Minibinder edits against a DUF4440 domain-containing protein

Target, from the Rhodococcus erythropolis group: MTHARTPADLHRLFGGALERRDLEALISLFDDEAVLDMGGELVSGQDNLRDALSAYLALDLTMEISTRSVHESGGIALLAAEWKSAPRTNPSLISEGVSVEVARRQPDGRWLFLVDVPSFGAN

Starting binder, 90 residues: GKLVLTKEEFEELYEEEAEKDEELGNLLEVALMLAAAVEPLIRKLGIAYDFRLRVSWEDEDGEIVSRLVDIKVYMDEDGRLIIELEEVEE

Predicted complex (target, then binder):
């Protein structure tokens, strides 16, 4: 399993795992203490994260993720990404937005998502 | 434009209108897919999901149409999944 050696690797690895529909690879990118912002309500716990990702993977969607910015200091990074998603059966129907994440570097040097805000600025 | 309906009513509206009204059909399709993605967490935790998305498509003339929408998904007191769909004026 590949690891994020830079904060931006997280977006690339996440996009790749989504394309492969690899739930375990997706989960592995998140810190044990990670939280997901559901539009102002914070959801925590690996079980809840797994449920959210699993439900998303059951849908027949494409996802493109492009890193917009990275601001790193002291083993903490603030990331922003532009994402675009479309149904495979209707690829011209594009949904898009900006996500913001906080990532934290681990003792072994790999980076993990700690906070994920999938629709920053929309809420 | 604000629609507030159960998931089942949204599905019925999509089936009735998608071939007749491209814009409405596309917005309904996106709302239904988002609702499906979040439904397990909403049912498990009793939370609401509130998302603002830009939705775009190519019309019959080849022009890109773009709309900004708010989609909210939650359960009512009877355990029915409710979807709110509202076009945001820019």
């Amino acid at each position: 399993m590949t690891h994020a050696r830079t904060p931006a690797d997280l977006h690339r690895l996440f996009g790749g795992a989504l394309e492969r529909r690899d739930l375990e690879a997706l989960i592995s990118l998140f810190d044990d203490e990670a939280v997901l912002d559901m539009g102002g309500e914070l959801v925590s716990g690996q079980d809840n994260l797994r449920d959210a990702l699993s439900a998303y993977l059951a849908l027949d969607l494409t996802m493109e993720i492009s890193t917009r910015s990275v601001h790193e200091s002291g083993g903490i990074a603030l990331l922003a990404a532009e994402w675009k998603s479309a149904p495979r059966t209707n690829p011209s129907l594009i949904s898009e937005g900006v996500s913001v994440e906080v990532a934290r570097r681990q003792p072994d040097g790999r980076w993990l998502f700690l906070v994920d805000v999938p629709s920053f600025g929309a809420n | 434009g604000k629609l507030v309906l159960t998931k089942e009513e949204f599905e019925e509206l999509y089936e009735e209108e998608a071939e007749k009204d491209e814009e409405l059909g596309n917005l309904l399709e996106v709302a239904l897919m988002l609702a499906a993605a979040v439904e397990p967490l909403i049912r498990k935790l009793g939370i609401a999901y509130d998302f603002r998305l830009r939705v775009s498509w190519e019309d019959e003339d080849g022009e890109i149409v773009s709309r900004l929408v708010d989609i909210k998904v939650y359960m009512d007191e009877d355990g029915r999944l409710i979807i709110e769909l509202e076009e945001v004026e820019e």

The binder met the target with its second helix, the following loop and its second strand. The helix lay against a largely hydrophobic target surface that included Met38, Val43, Ala52, Ala55 and Leu93, while the strand formed backbone hydrogen bonds with target Ile94 and Glu96. All structures and binding outcomes were computed, and none was measured.

Each mutant was made from the best design so far, called the reference, and compared with it. Edited residues always belong to the binder, and their partners to the target.

1. Asn26 to Ile, Leu45 to Phe and Tyr49 to His replaced residues resting on target Leu93, Val43 and Asn48, and Met38, respectively. With these edits, the binder was expected to bind far less tightly. No reliable complex emerged. Phe may have crowded its site, or His covered the methionine poorly.

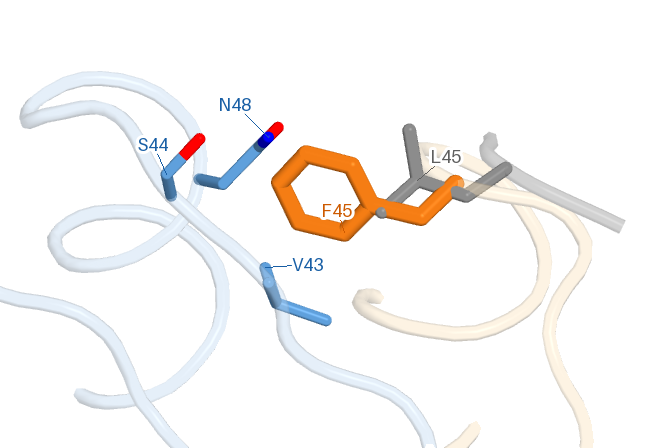
Leu45 to Phe, overlaid on the reference pose near target Val43 and Asn48, with the old side chain gray, the new one orange and target residues blue. Each close-up shows one of several predicted models, with close polar atoms joined by dashes; the discussion ignores those that don't recur across predictions.

2. Ala36 to Ser, Ser56 to Thr and Glu58 to Asp were combined. Ala36 had grazed target Ala55 and Leu59, Ser56 had paired with the Ile94 backbone, and Glu58 had brushed Ser92. Versus the reference, this mutant was probably the weaker binder. Thr56 kept the pairing and added a hydrogen bond to target Glu96, but Ser36 grazed only Leu59 and Asp58 had no lasting contact. These small changes did not clearly explain the result.

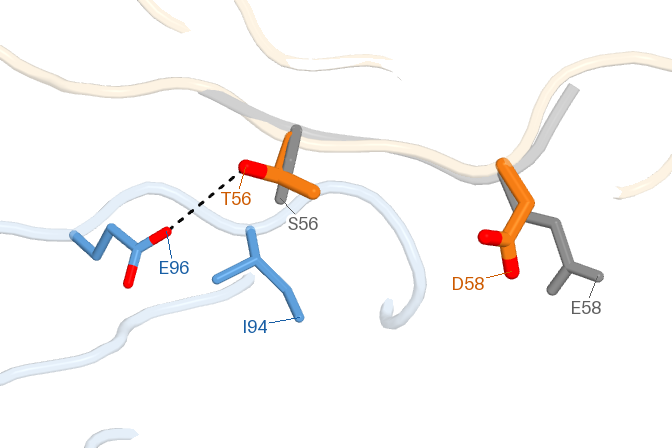
Ser56 to Thr and Glu58 to Asp, with target Ile94 and Glu96.

3. Glu29 to Tyr, Lys44 to Ile and Arg52 to His altered three charged residues. Glu29 had hydrogen-bonded to target Asn90 and touched Leu93, Lys44 had bonded to Asn48 and Asp51, and Arg52 had made a backbone hydrogen bond with Ser119. The edits were predicted to render the binder far less potent. Its placement became uncertain. Ile could not form Lys44's salt bridge to target Asp51, one possible cause.

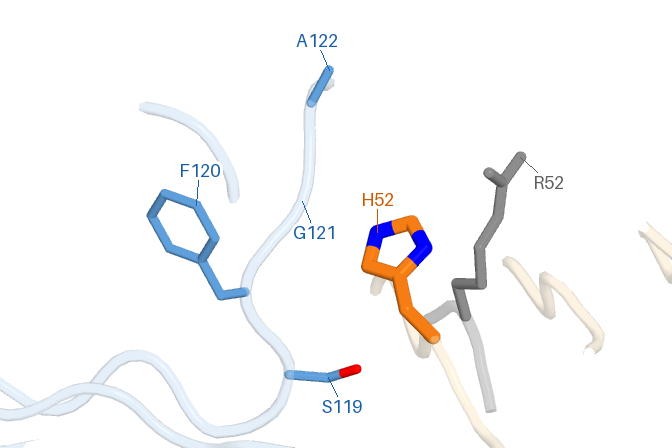
Arg52 to His beside target Ser119 through Ala122.

4. Asn26 to Val, Glu29 to Gln and Val30 to Ala changed the helix residues around target Leu93, while Ala36 to Asp changed one skimming Ala55 and Leu59. The predicted affinity was severely compromised. The model found no convincing pose, perhaps because Ala30 gave the leucine less cover and Asp36 put a charge near nonpolar side chains.

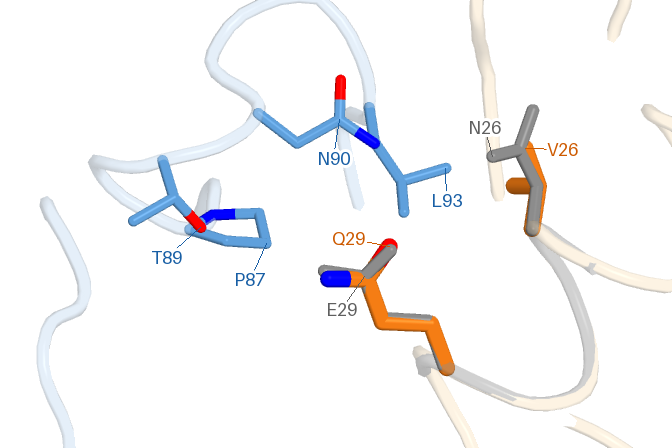
Glu29 to Gln and Asn26 to Val, overlaid on the reference pose near target Asn90 and Leu93.

5. This mutant carried Leu45 to Tyr, Ile47 to Asn, Asp50 to Asn and Ile64 to Val. Leu45 had touched target Val43 and Asn48, Ile47 had touched Met38 and Glu41, Asp50 had grazed Met38 and Gly39, and Ile64 had no steady partner. Much looser binding was expected. No dependable pose was obtained; a bulky ring at 45 or lost nonpolar surface at 47 could have contributed.

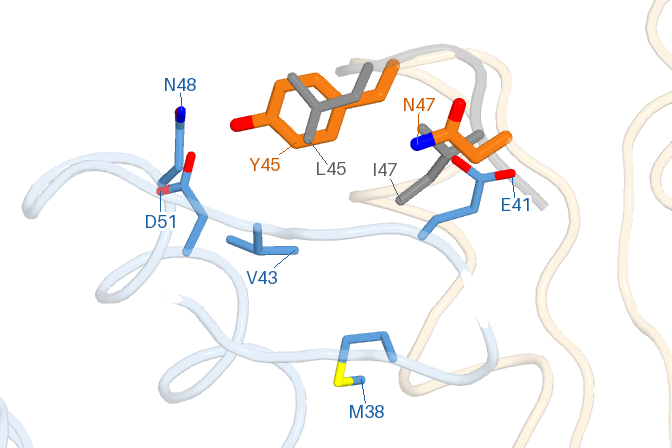
Leu45 to Tyr and Ile47 to Asn, with target Met38, Glu41, Val43 and Asn48.

6. Leu41 to Pro replaced a helix residue nestled among target Met38, Asn48 and Ala52. Against the reference, this mutant was probably a much weaker binder. It could not be placed with confidence. Proline has less reach and no backbone NH, so it likely both emptied the site and distorted the helix.

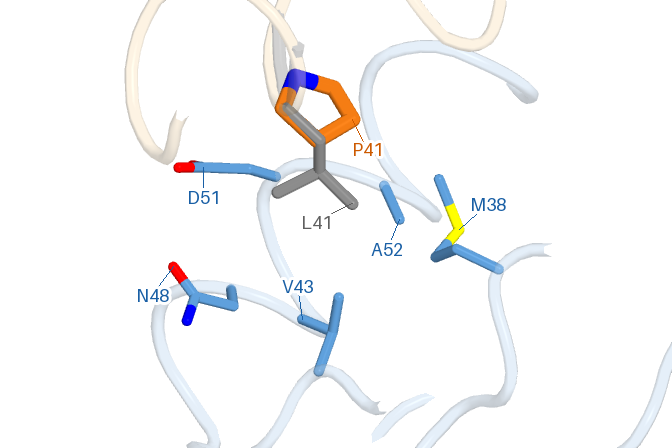
Leu41 to Pro, overlaid on the reference pose near target Met38, Asn48 and Ala52.

7. Glu29 to Phe, Ile47 to Leu and Val55 to Gln came together. Glu29 had contacted target Asn90 and Leu93, Ile47 had lain on Met38 and Glu41, and Val55 had skimmed Leu93 through Ser95. The edits were predicted to make the binder much less potent. With no trustworthy pose, the cause stayed open, though Phe29 could not supply Glu's side-chain hydrogen bond.

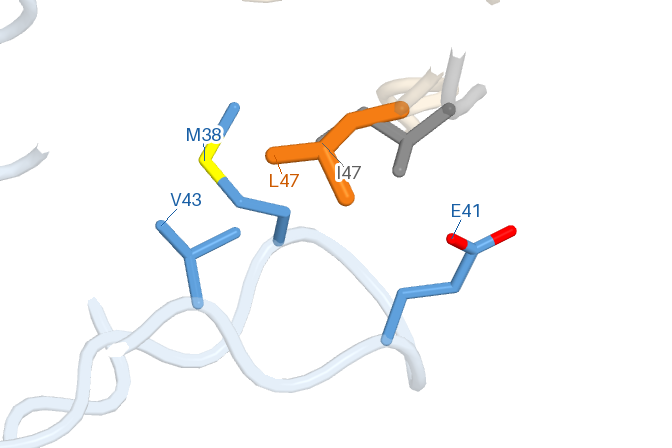
Ile47 to Leu, overlaid on the reference pose near target Met38, Glu41 and Val43.

8. Lys44 to Val, Leu45 to Phe and Ala48 to Ser altered the helix end and loop. The old residues had contacted target Asn48 and Asp51, Val43 and Asn48, and (lightly) Met38 and Glu41, respectively. Computed affinity fell sharply. The complex was again unresolved, and two suspects recurred: a missing salt bridge at 44 and a ring at 45.

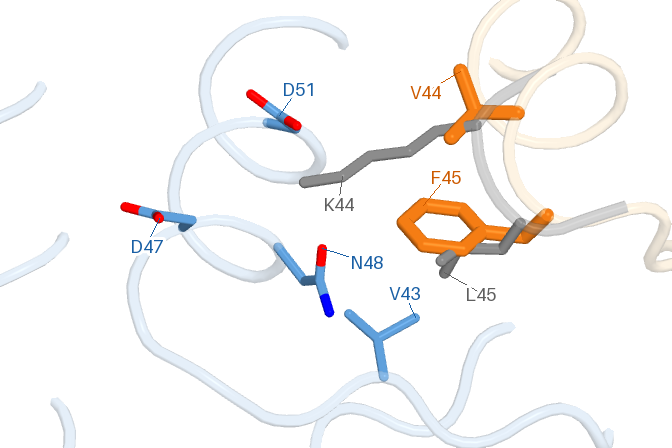
Leu45 to Phe and Lys44 to Val, with target Val43, Asn48 and Asp51.

9. Met33 to Leu changed a residue on target Leu61 and Pro87, while Val38 to Ala, Ile47 to Asp and Tyr49 to Val changed three that touched target Met38. With these edits, the binder was expected to bind far more weakly. No credible pose remained. Stripping nonpolar cover from the methionine and bringing an acid toward target Glu41 were plausible causes.

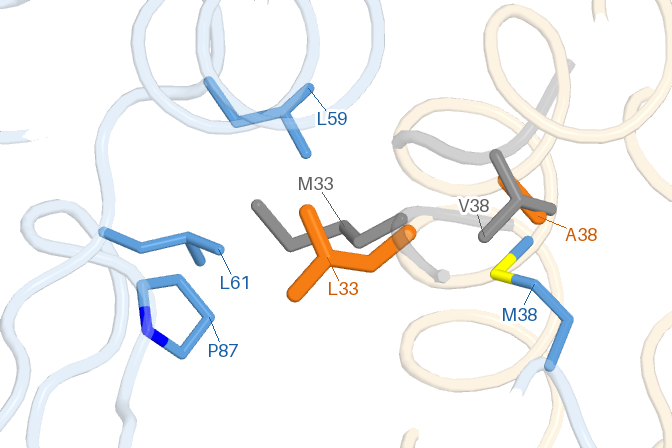
Met33 to Leu and Val38 to Ala, overlaid on the reference pose near target Met38, Leu61 and Pro87.

10. The edits were Glu29 to Lys, Val30 to Thr, Ile47 to Arg and Leu53 to Val. The first two positions had touched target Leu93 (Glu29 also Asn90), Ile47 had touched Met38 and Glu41, and Leu53 had touched Trp83. This mutant was probably a poorer binder than the reference. Arg47 gained a salt bridge to target Glu41 but left Met38, Lys29 lost the Asn90 bond, and Thr30 and Val53 only grazed their partners. Binder Val38, Leu45 and Phe51 also lost contacts, so thinner packing seemingly outweighed the new bridge.

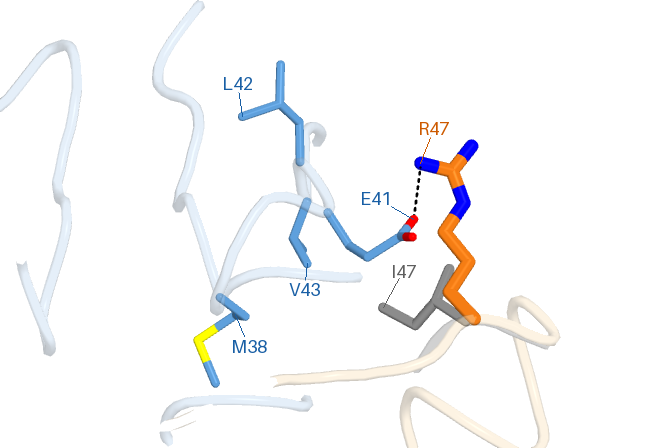
Ile47 to Arg, with target Met38, Glu41 and Val43.

11. Met33 to Gln replaced a helix residue lying on target Leu61 and Pro87. The edit was predicted to render the binder more potent, and this mutant became the reference. Gln33 touched only Pro87. A polar side chain may have suited a partly exposed position, but the contacts alone did not explain the gain.

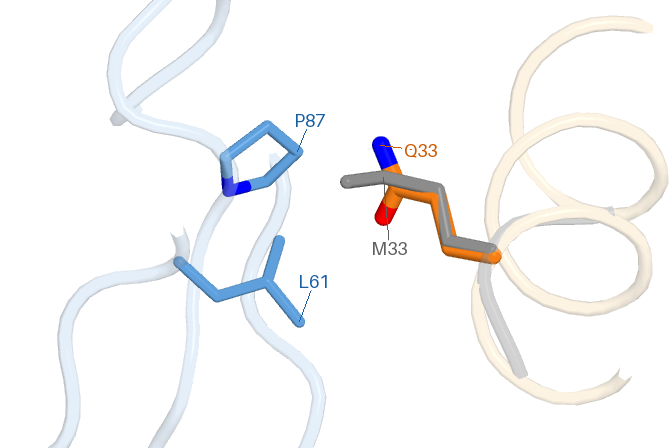
Met33 to Gln, with target Leu61 and Pro87.

12. Ile47 to Val, Ala48 to Thr, Asp50 to Asn and Phe51 to Gln reworked the loop and strand entry. In the current reference, Ile47 touched target Met38 and Glu41, Ala48 and Asp50 made backbone hydrogen bonds with Glu41 and Met38 respectively, and Phe51 touched Ser119. Predicted affinity improved, and all four edits were carried forward. Those contacts persisted, and Asn50 also packed against target Gly39 and bonded to its backbone. The amide may have helped by donating a hydrogen bond, but it was not tested alone and had also appeared in mutant 5.

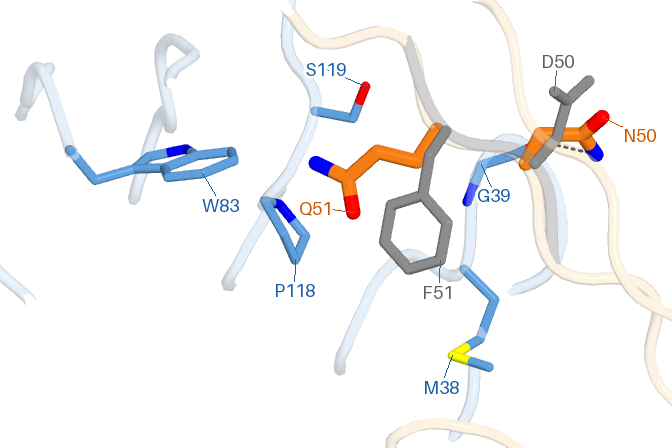
Asp50 to Asn and Phe51 to Gln, with target Met38, Gly39 and Ser119.

13. Val47 to Thr and Tyr49 to Ala changed two residues on target Met38, and Val55 to Glu changed one skimming Leu93 through Ser95. With them, the binder was expected to bind much less tightly. Thr47 kept only target Glu41, and Ala49 had no steady contact. The pose shifted, with binder Leu27 and Glu55 meeting target Leu93 as Asn26 and Glu29 left it. Uncovering the methionine probably loosened an anchor.

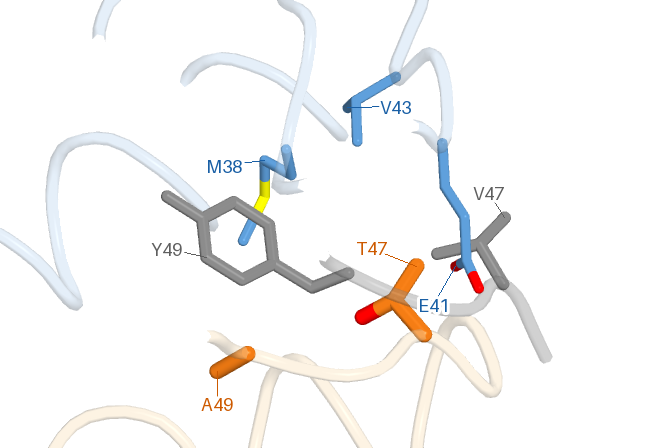
Val47 to Thr and Tyr49 to Ala, with target Met38, Glu41 and Val43.

14. Leu41 to Ile, Arg52 to Glu and Arg54 to His were combined. Leu41 had touched target Met38, Val43, Asn48 and Ala52, while the arginines had made backbone bonds with Ser119 and Glu96 and leaned on Ala122 and Glu96. Versus the reference, this was probably the weaker binder. The backbone bonds survived and binder Gln51 gained a hydrogen bond to target Ser119, but the arginines' packing vanished and Ile41 missed Met38 and Ala52. Leucine's shape apparently fitted better.

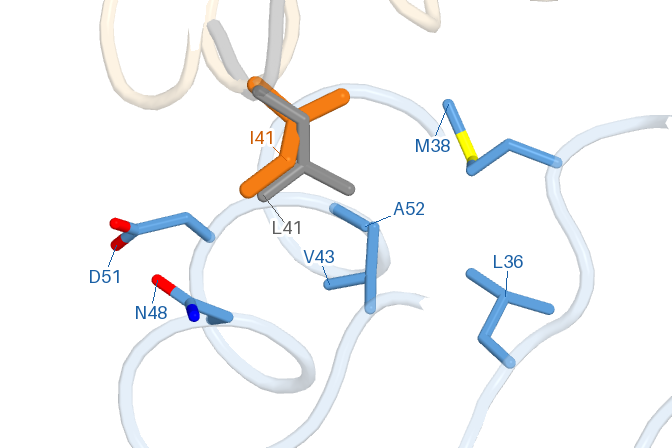
Leu41 to Ile, with target Met38, Val43, Asn48 and Ala52.

15. Val47 to Glu replaced the loop residue on target Met38 and Glu41. The edit was predicted to lower the binder's potency. Glu47 still touched the methionine but sat close to target Glu41, suggesting charge repulsion. Binder Glu29 and Val38 also lost contact with target Asn90 and Met38, respectively.

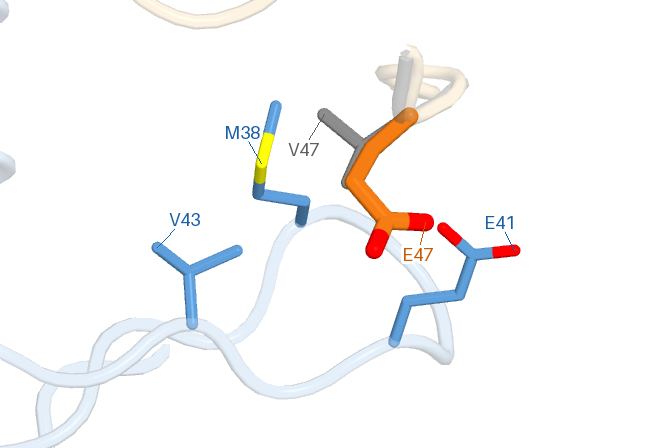
Val47 to Glu, with target Met38, Glu41 and Val43.

16. Tyr49 to Asp, Gln51 to Trp, Arg52 to His and Arg54 to Gln rewrote the strand. These positions had contacted target Met38, Ser119, Ser119 and Ala122, and Glu96, respectively. Modelled affinity was badly compromised. No pose could be trusted; an acid beside the methionine or an oversized Trp may have been responsible.

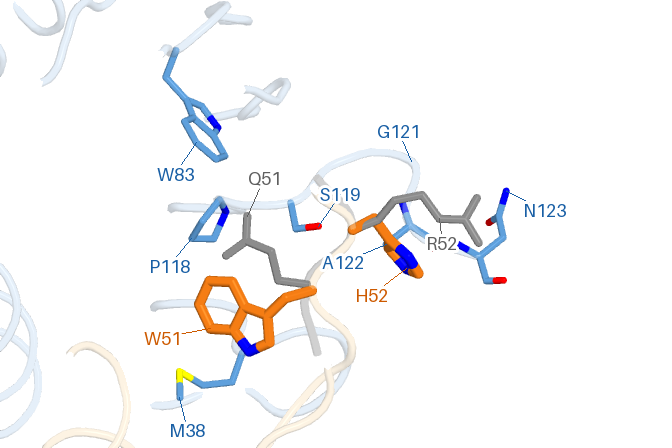
Gln51 to Trp and Arg52 to His, overlaid on the reference pose near target Trp83, Ser119 and Ala122.

17. Thr48 to Tyr changed a loop residue with a backbone hydrogen bond to target Glu41. With this edit, the binder was expected to bind about as tightly, and the reference stayed. Tyr48 kept the bond, suggesting that side-chain identity mattered little here. Binder Asn50 lost its hydrogen bond to target Gly39 at no evident cost.

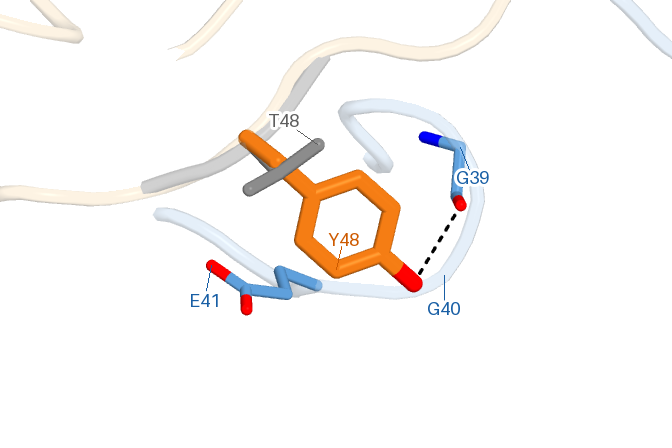
Thr48 to Tyr beside target Gly39, Gly40 and Glu41.

18. The edits were Asn26 to Leu, Asn50 to Asp, Val55 to Ile and Trp57 to Asn. Asn26 and Trp57 had rested on target Leu93, Val55 had grazed it, and Asn50 had engaged Met38 and Gly39. This mutant was probably far weaker than the reference. Leu26 and Ile55 kept similar contacts, but Asp50 lost target Gly39, Asn57 merely brushed Ser92, and binder Glu29 lost its Asn90 bond. Removing the large ring from Leu93 was a likely contributor.

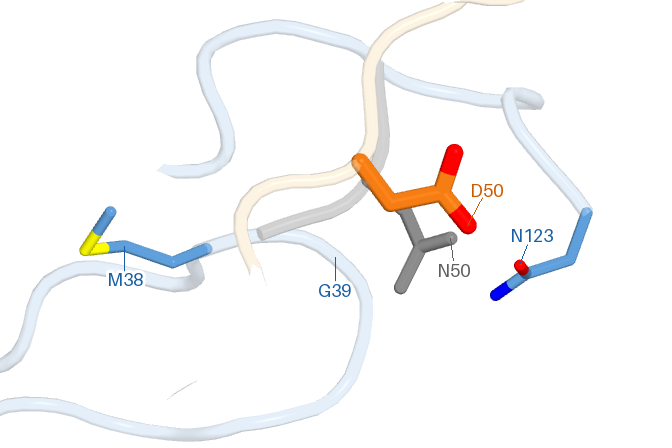
Asn50 to Asp, with target Met38 and Gly39.

19. Leu45 to Asn, Leu53 to Ile and Glu87 to Val came together. Leu45 had touched target Val43, Leu53 had touched Trp83, and Glu87 had no steady partner. The edits were predicted to make the binder more potent, and all were kept. Ile53 stayed on target Trp83, and Val87 remained without a partner. Asn45 kept Val43 and hydrogen-bonded to target Asn48, while binder Lys44 lost its own bond there and Ala37 left target Tyr56. Asn may have suited this half-polar spot, though no edit was isolated.

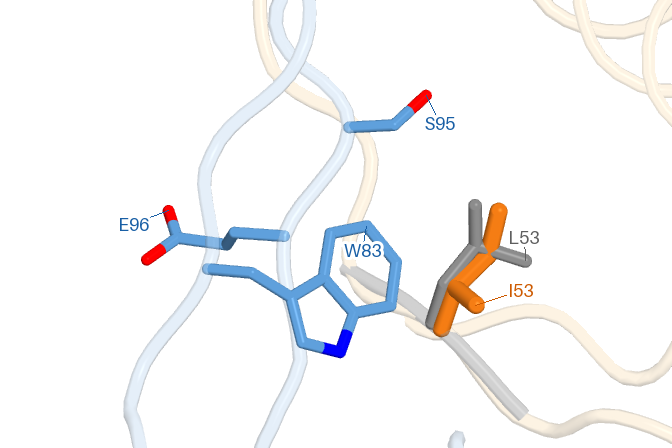
Leu53 to Ile, with target Trp83, Ser95 and Glu96.

Mutant 19 was the best design overall, with a confidently modelled interface and far stronger predicted binding than the start. It carried Gln33, Asn45, Val47, Thr48, Asn50, Gln51, Ile53 and Val87.

Final binder: GKLVLTKEEFEELYEEEAEKDEELGNLLEVALQLAAAVEPLIRKNGVTYNQRIRVSWEDEDGEIVSRLVDIKVYMDEDGRLIIELEVVEE

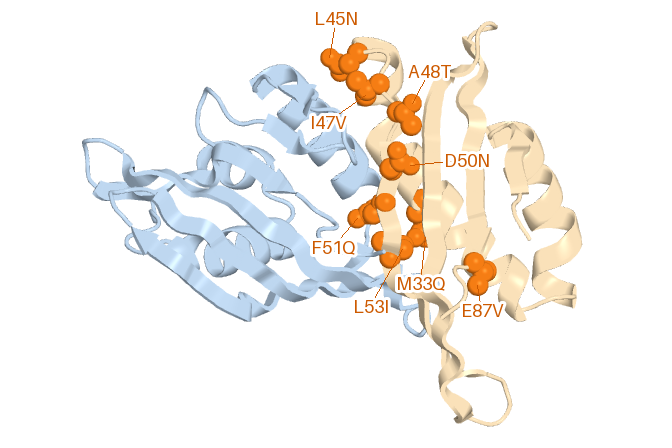
The final complex, with the target pale blue, the binder pale orange and side chains that differ from the start as orange spheres.

The predictions favored nonpolar cover for three target residues, although most evidence came from combined edits. Target Met38 was served by binder Val38, Leu41, Val47 and Tyr49. Target Leu93 was enclosed by binder Asn26, Glu29, Val30 and Trp57, and target Trp83 suited Leu or Ile at 53, with Val apparently too short.

Around these patches, the predictions favored binder Lys44 opposite target Asp51, a compact amide at 45 beside target Asn48, and Gln at 33. Backbone hydrogen bonds at binder positions 48, 50, 52, 54 and 56 held the loop and strand, with Asn preferred at 50 and latitude at 48.

The clearest things to avoid, from single edits, were Pro at binder position 41 and an acid at 47, next to target Glu41. Combined edits also argued against aromatic rings at 29 or 45, replacing Lys44 with a nonpolar residue, and shrinking Tyr49 or Trp57.